# Designing a minibinder for a Streptomyces helicase associated domain-containing protein

Our target is a helicase associated domain-containing protein from Streptomyces, possibly just one domain of it: MEALSDVDPGWCPEWEISWQRCCRLARAHVKAGGALPVRAGEVIVQGEDLAVWVAAQRAGWDRLMPAQQYLLQTIGIEPAAESEAVRPVRRSQDELWERNMAAARQFHTREGHLRVPRKHVEELAGEDGERSTAVRLGGWLDNTRRRADKFAAERRAELDELGMRW

Here is the starting minibinder: NFDFEGGFSQEEIDEEIEYYRDELEEAGDMDAEEFAEEILEHYFVGDEEEYEEEFRMLRAIYRYYFFN

Every structure and change in binding you will hear about was predicted by computer, and none was measured in the lab.

## 1. Binder positions 16 and 51

We begin with two replacements, E to R at position 16 and Y to Q at position 51. The binder's E16 had formed a salt bridge with target R146, and its Y51 had rested against target Q93.

Predicted binding diminished, and no reliable complex emerged. An arginine facing R146 may have been repelled, but we cannot separate that from losing the tyrosine ring.

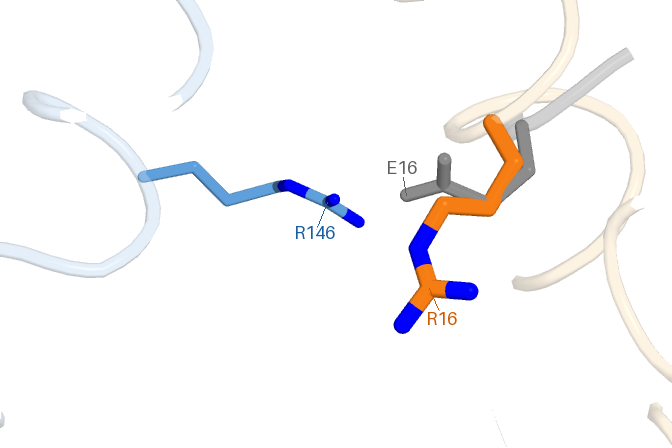
E to R at position 16 beside target R146, with old side chains in gray, new ones in orange and target residues in blue. The close-ups each come from a single predicted structure, whose polar contacts are dashed; the text counts only contacts that most of the models share.

## 2. Binder position 47

Next came D to S at position 47, a loop site that had only grazed target Q93.

Predicted recognition was about equal to that of the parent sequence, which we kept. The serine made no lasting contact, and the binder shifted, gaining contacts with target R90 and R91 while loosening against R147. The aspartate probably contributed little.

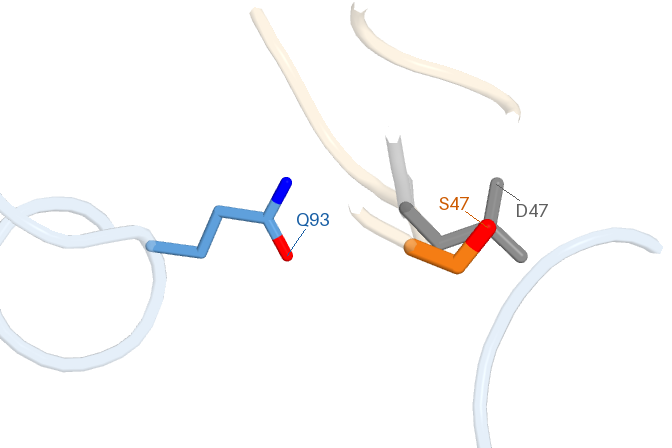
D to S at position 47, with target Q93.

## 3. Binder position 19

This design carried Y to D at position 19, in the first helix. The tyrosine had lain against target R118, D142 and R146, hydrogen bonding to D142 and, through its backbone, to R118.

The binding outlook was likely negative, with no dependable placement on the target. Aspartate presumably could not cover the surface that the ring had, and it may have been repelled by target D142.

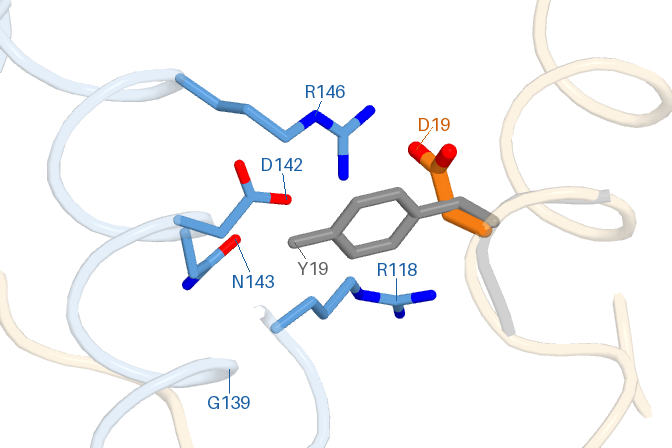
Y to D at position 19, overlaid on the parent pose, with target R118, D142, N143 and R146.

## 4. Binder positions 44 and 54

Here we had F to W at position 44 and E to K at position 54. The binder's F44 had touched target Q93 and made a backbone hydrogen bond to W140, while its E54 had paired with target R147.

This binder was predicted to bind more weakly than the parent sequence, and its position was uncertain. Either a crowded loop or a lysine facing R147 could have been responsible.

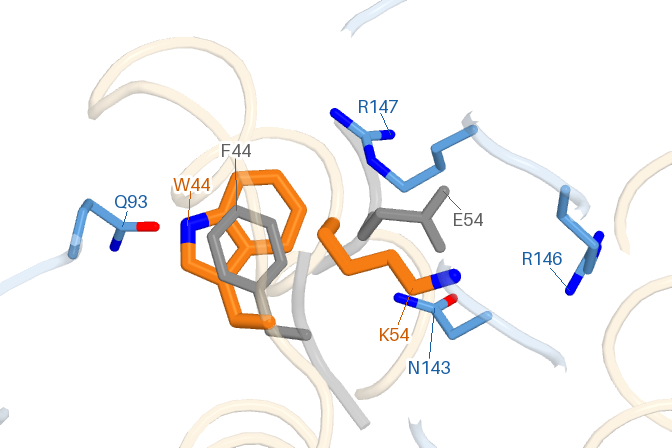
F to W at position 44 and E to K at position 54, with target Q93, N143, R146 and R147.

## 5. Binder positions 37 and 38

Now to the second helix, with E to Y at position 37 and E to D at position 38. The binder's E37 had lacked a consistent partner, and its E38 had formed a salt bridge with target R136.

Modelled binding was enhanced, and this became the parent sequence. The new tyrosine settled against target R87 and P88, while the shorter acid kept the bridge. The binder also shifted, bringing its E41 to target R91 and its Y51 to R90. Aromatic rings sit well against proline and arginine, a plausible source of the gain, though neither replacement was tried alone.

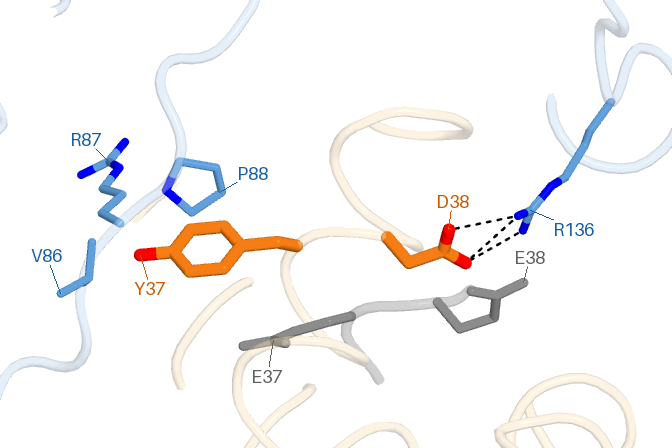
E to Y at position 37 and E to D at position 38, with target V86, R87, P88 and R136.

## 6. Binder positions 37 and 48

The next pair was Y to K at position 37 and E to K at position 48. The tyrosine had leaned on target R87 and P88, and the glutamate had bridged to target R87 and R90.

Recognition was predicted to be poorer than in the parent sequence, and no convincing complex formed. Both replacements brought positive charge toward an arginine-rich target loop, so repulsion seems likely.

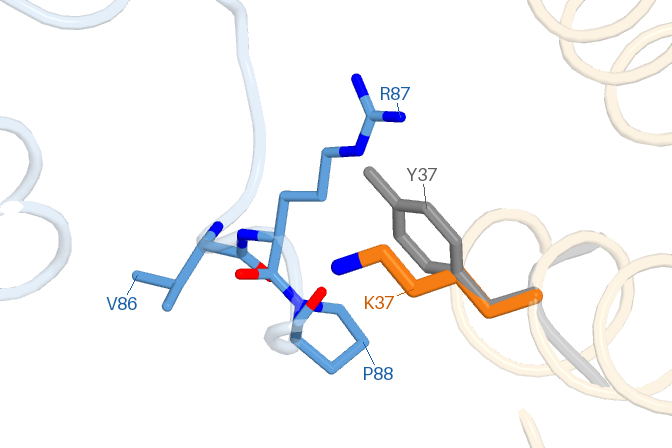
Y to K at position 37, overlaid on the parent pose, with target V86, R87 and P88.

## 7. Binder positions 33 and 40

Consider E to G at position 33 with L to F at position 40. The glutamate had had no regular partner, and the leucine had just brushed target L96.

The outlook for binding was unfavorable. The glycine lightly touched target E84, the phenylalanine found no stable contact, and the binder moved, its Y37 slipping off target R87. Glycine may have loosened the second helix, or the larger ring may have disturbed its packing.

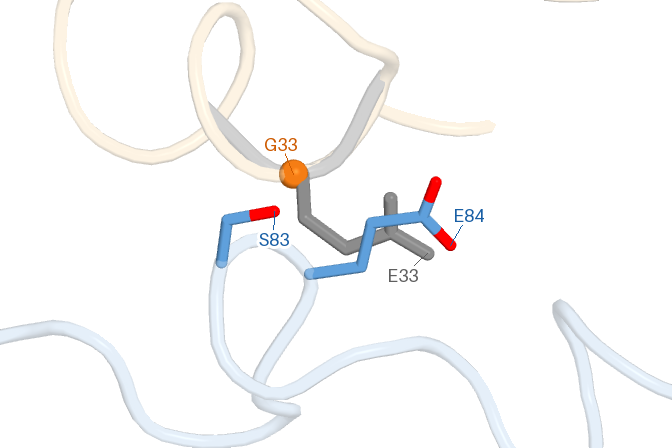
E to G at position 33, with the parent overlaid on the new pose, near target S83 and E84.

## 8. Binder positions 19 and 43

This design combined Y to D at position 19 with Y to R at position 43. The binder's Y19 had packed against target R118 and R146 and hydrogen bonded to R118, D142 and N143. Its Y43 had covered target R136, G139 and N143.

It was expected to bind far more weakly than the parent sequence, and had no credible binding position. The aspartate had already hurt alone, and an arginine beside target R136 may have added repulsion.

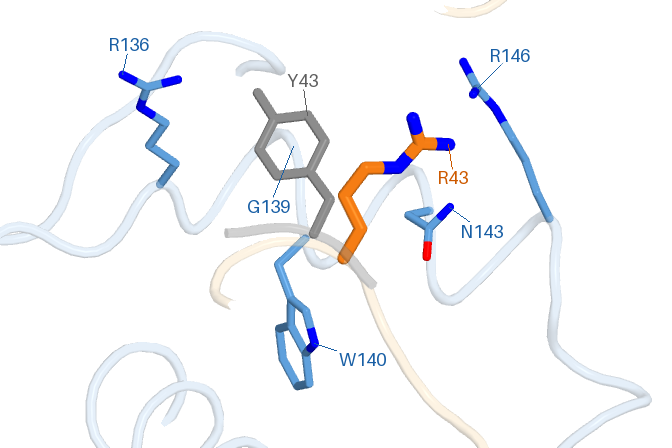
Y to R at position 43, with target R136, G139, W140 and N143.

## 9. Binder positions 37 and 43

Next were Y to F at position 37, which had contacted target R87 and P88, and Y to S at position 43, which had lain over target R136, G139 and N143.

Predicted binding was roughly preserved, and the parent sequence stayed. In a shifted pose, the phenylalanine met target P88, V89 and R90, and the serine hydrogen bonded to target N143. So a small polar residue could apparently stand in at position 43, at least in this pairing.

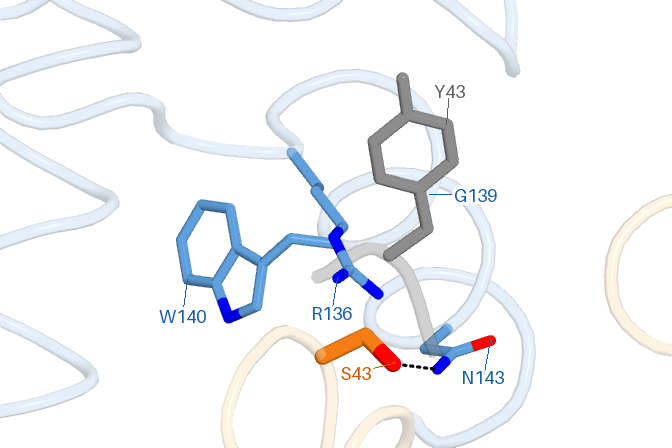
Y to S at position 43, with target R136, G139, W140 and N143.

## 10. Binder position 19

What about Y to F at position 19? This removed only the hydroxyl from a residue that had packed against target R118 and R146 and hydrogen bonded to R118, D142 and N143.

Predicted recognition improved, giving us a new parent sequence. The phenylalanine kept the backbone bond to R118 and lay against R118, D142, N143 and R146. Elsewhere, the binder's H42 and Y43 gained hydrogen bonds to target R136 and N143, respectively. I would infer that the ring mattered here, and that it seated better without the hydroxyl.

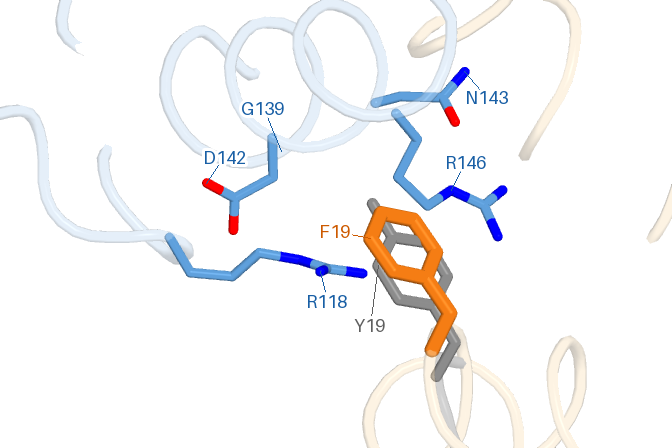
Y to F at position 19, with target R118, D142, N143 and R146.

## 11. Binder position 52

In the third helix came E to K at position 52, where the glutamate had formed salt bridges with target R87 and R90.

The binding forecast was negative. The lysine found no lasting partner, the binder shifted, and its Y37 came away from target R87 and P88. The acid had probably helped hold that target loop against the ring.

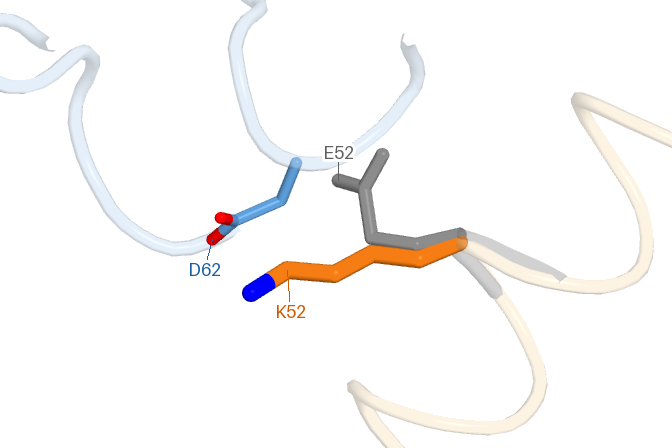
E to K at position 52, with the parent overlaid on the new pose, and target D62.

## 12. Binder positions 19 and 51

Then came F to I at position 19 and Y to L at position 51. The phenylalanine had sat among target R118, D142, N143 and R146, and the tyrosine against target R90.

This binder was computed to bind much more weakly than the parent sequence, and could not be placed reliably. Both replacements remained hydrophobic, which suggests that at least one site needed a flat ring against arginine.

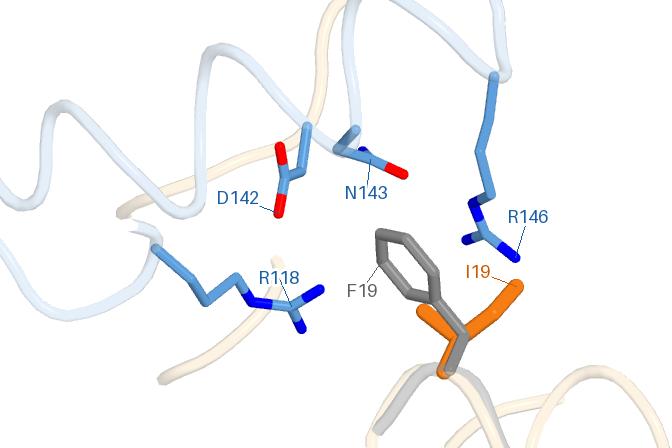
F to I at position 19, overlaid on the parent pose, with target R118, D142, N143 and R146.

## 13. Binder positions 16 and 47

This design had E to R at position 16 and D to R at position 47. The glutamate had paired with target R146, and the aspartate had only skimmed target Q93.

Predicted binding diminished sharply, leaving no trustworthy complex. Serine had been tolerated at position 47, so losing that acid was probably not the main problem. Reversing the charge at position 16, or adding arginines near so basic a surface, seems likelier.

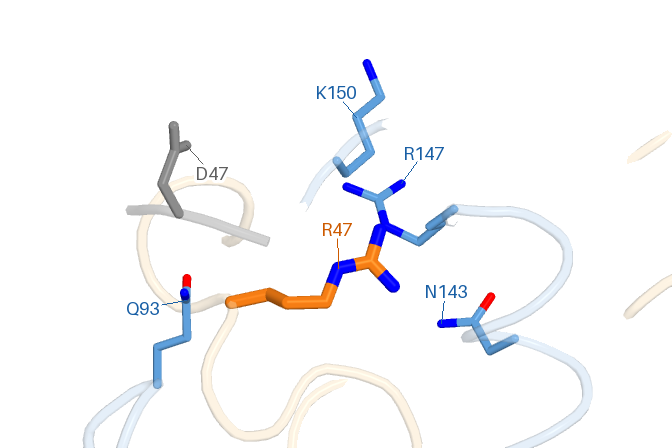
D to R at position 47, overlaid on the parent pose, with target Q93, N143, R147 and K150.

## 14. Binder position 50

Now take E to R at position 50. The glutamate had formed salt bridges with target R147 and K150, and had also packed against K150.

Modelled recognition was poorer than in the parent sequence. The arginine still lay against K150, but the bridges were gone and like charges sat close together. With packing retained, charge is the likely explanation.

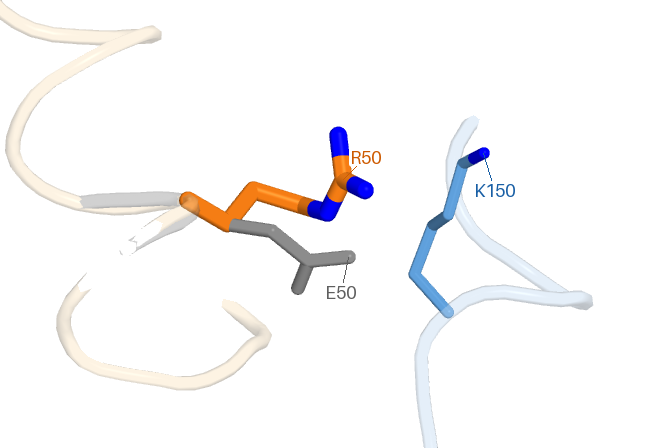
E to R at position 50, with the parent overlaid on the new pose, beside target K150.

## 15. Binder positions 20 and 41

Here the replacements were Y to L at position 20 and E to T at position 41. The tyrosine had lightly touched target R118, N143 and R146. The glutamate had bridged to target R91 and R99, with a backbone hydrogen bond to R99.

The binding outlook was strongly negative, with no well-defined complex. Losing the ring or the negative charge could have mattered, as could threonine's poor fit in a helix.

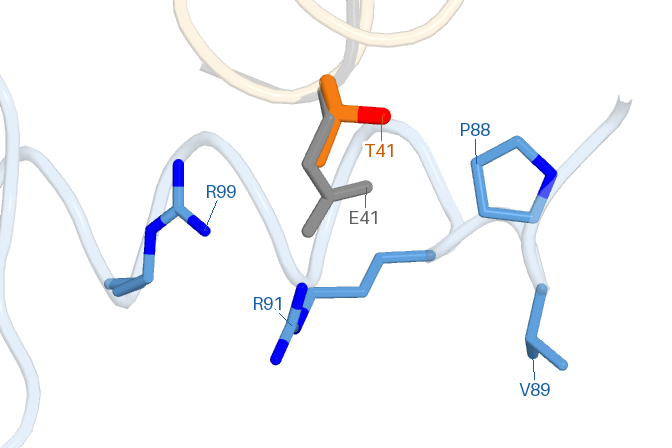
E to T at position 41, overlaid on the parent pose, with target P88, V89, R91 and R99.

## 16. Binder position 23

Next we had E to M at position 23, where the glutamate had made a salt bridge with target R118.

This binder was predicted to bind far more weakly than the parent sequence. The methionine only brushed target R118 and G139. The binder's D22 took over pairing with R118, while its V45 lost contact with target T144. Apparently a neighboring acid could not substitute for one at position 23.

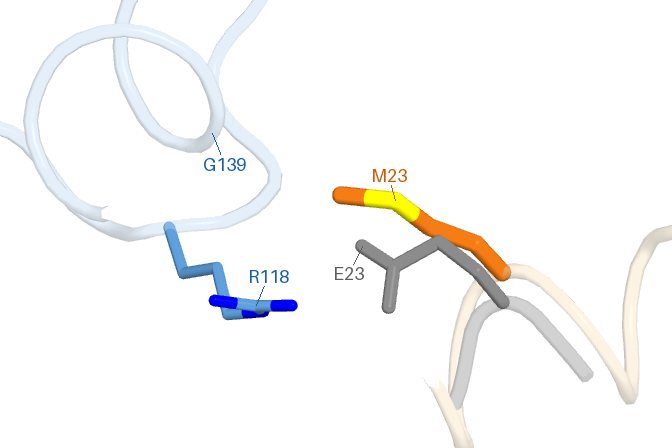
E to M at position 23, with target R118 and G139.

## 17. Binder positions 20 and 41

This design paired Y to W at position 20 with E to D at position 41. Again, the tyrosine had grazed target R118, N143 and R146, and the glutamate had bridged to target R91 and R99.

Predicted binding was enhanced, and this became the parent sequence. The tryptophan packed against target N143, and the binder's Y43 gained contact with target W140. The aspartate lost the bridges and merely skimmed target L96, so those bridges were apparently dispensable. The larger ring may have compensated, but neither replacement was isolated.

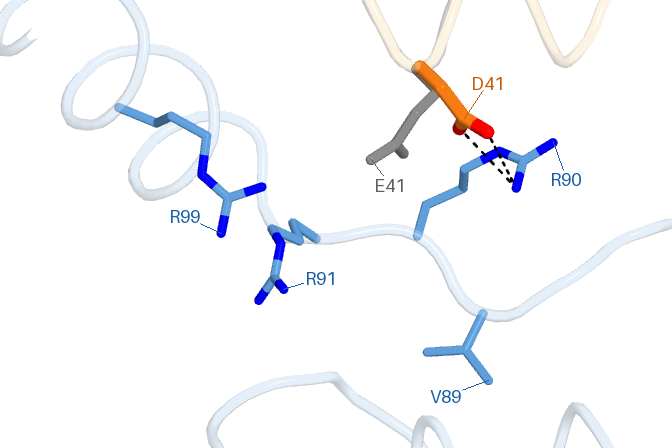
E to D at position 41, with target V89, R90, R91 and R99.

## 18. Binder positions 55 and 62

We turn to F to Y at position 55 and Y to L at position 62. Neither third-helix residue had touched the target consistently.

Predicted recognition was far poorer than in the parent sequence, and no reliable complex appeared. The contacts don't explain this, though the binder's own fold may have suffered.

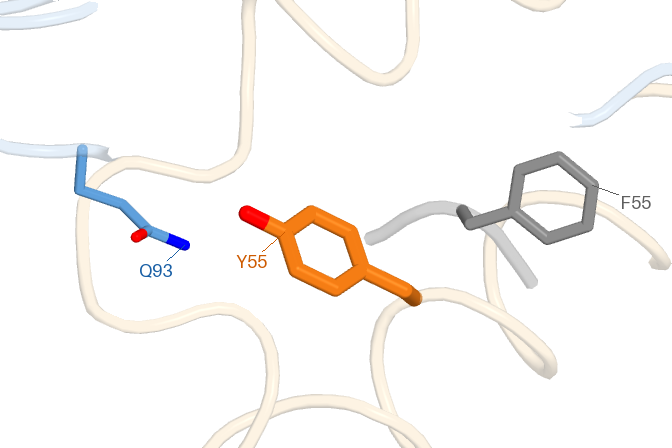
F to Y at position 55, overlaid on the parent pose, with target Q93.

## What this target wants from a binder

The best design overall was design 17, which carried F19, W20, Y37, D38 and D41 and was predicted to bind far better than the start.

Here is its sequence: NFDFEGGFSQEEIDEEIEFWRDELEEAGDMDAEEFAYDILDHYFVGDEEEYEEEFRMLRAIYRYYFFN

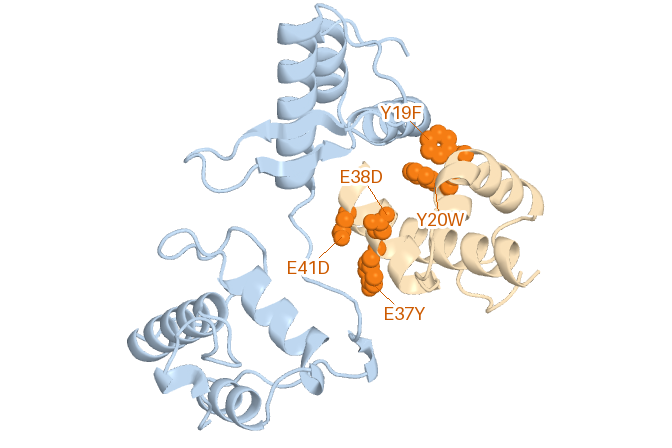
The final complex, with the target in pale blue, the binder in pale orange and side chains that differ from the start as orange spheres.

The predictions favor an acidic binder with well-placed aromatic rings. The clearest support is for phenylalanine at position 19, among target R118, D142, N143 and R146, and for glutamates at positions 23, 50 and 52. These faced target R118, K150 and the R87 loop, respectively, although that last contact was absent from the final model.

Paired replacements also point to tryptophan at position 20, against target N143, and a ring at position 37, against target P88. Binder E16, D38 and E54 met target R146, R136 and R147, and binder Y51 rested on target R90, though none was tested alone. Binder Y43 and V45 covered target W140, with serine tolerated at position 43 in one pairing.

What should you avoid? The predictions argue against adding lysine or arginine, since every design that did so fared worse. They also disfavor giving up the ring at position 19 or the acid at position 23, and suggest caution with aromatic residues away from the interface, which may support the binder's fold.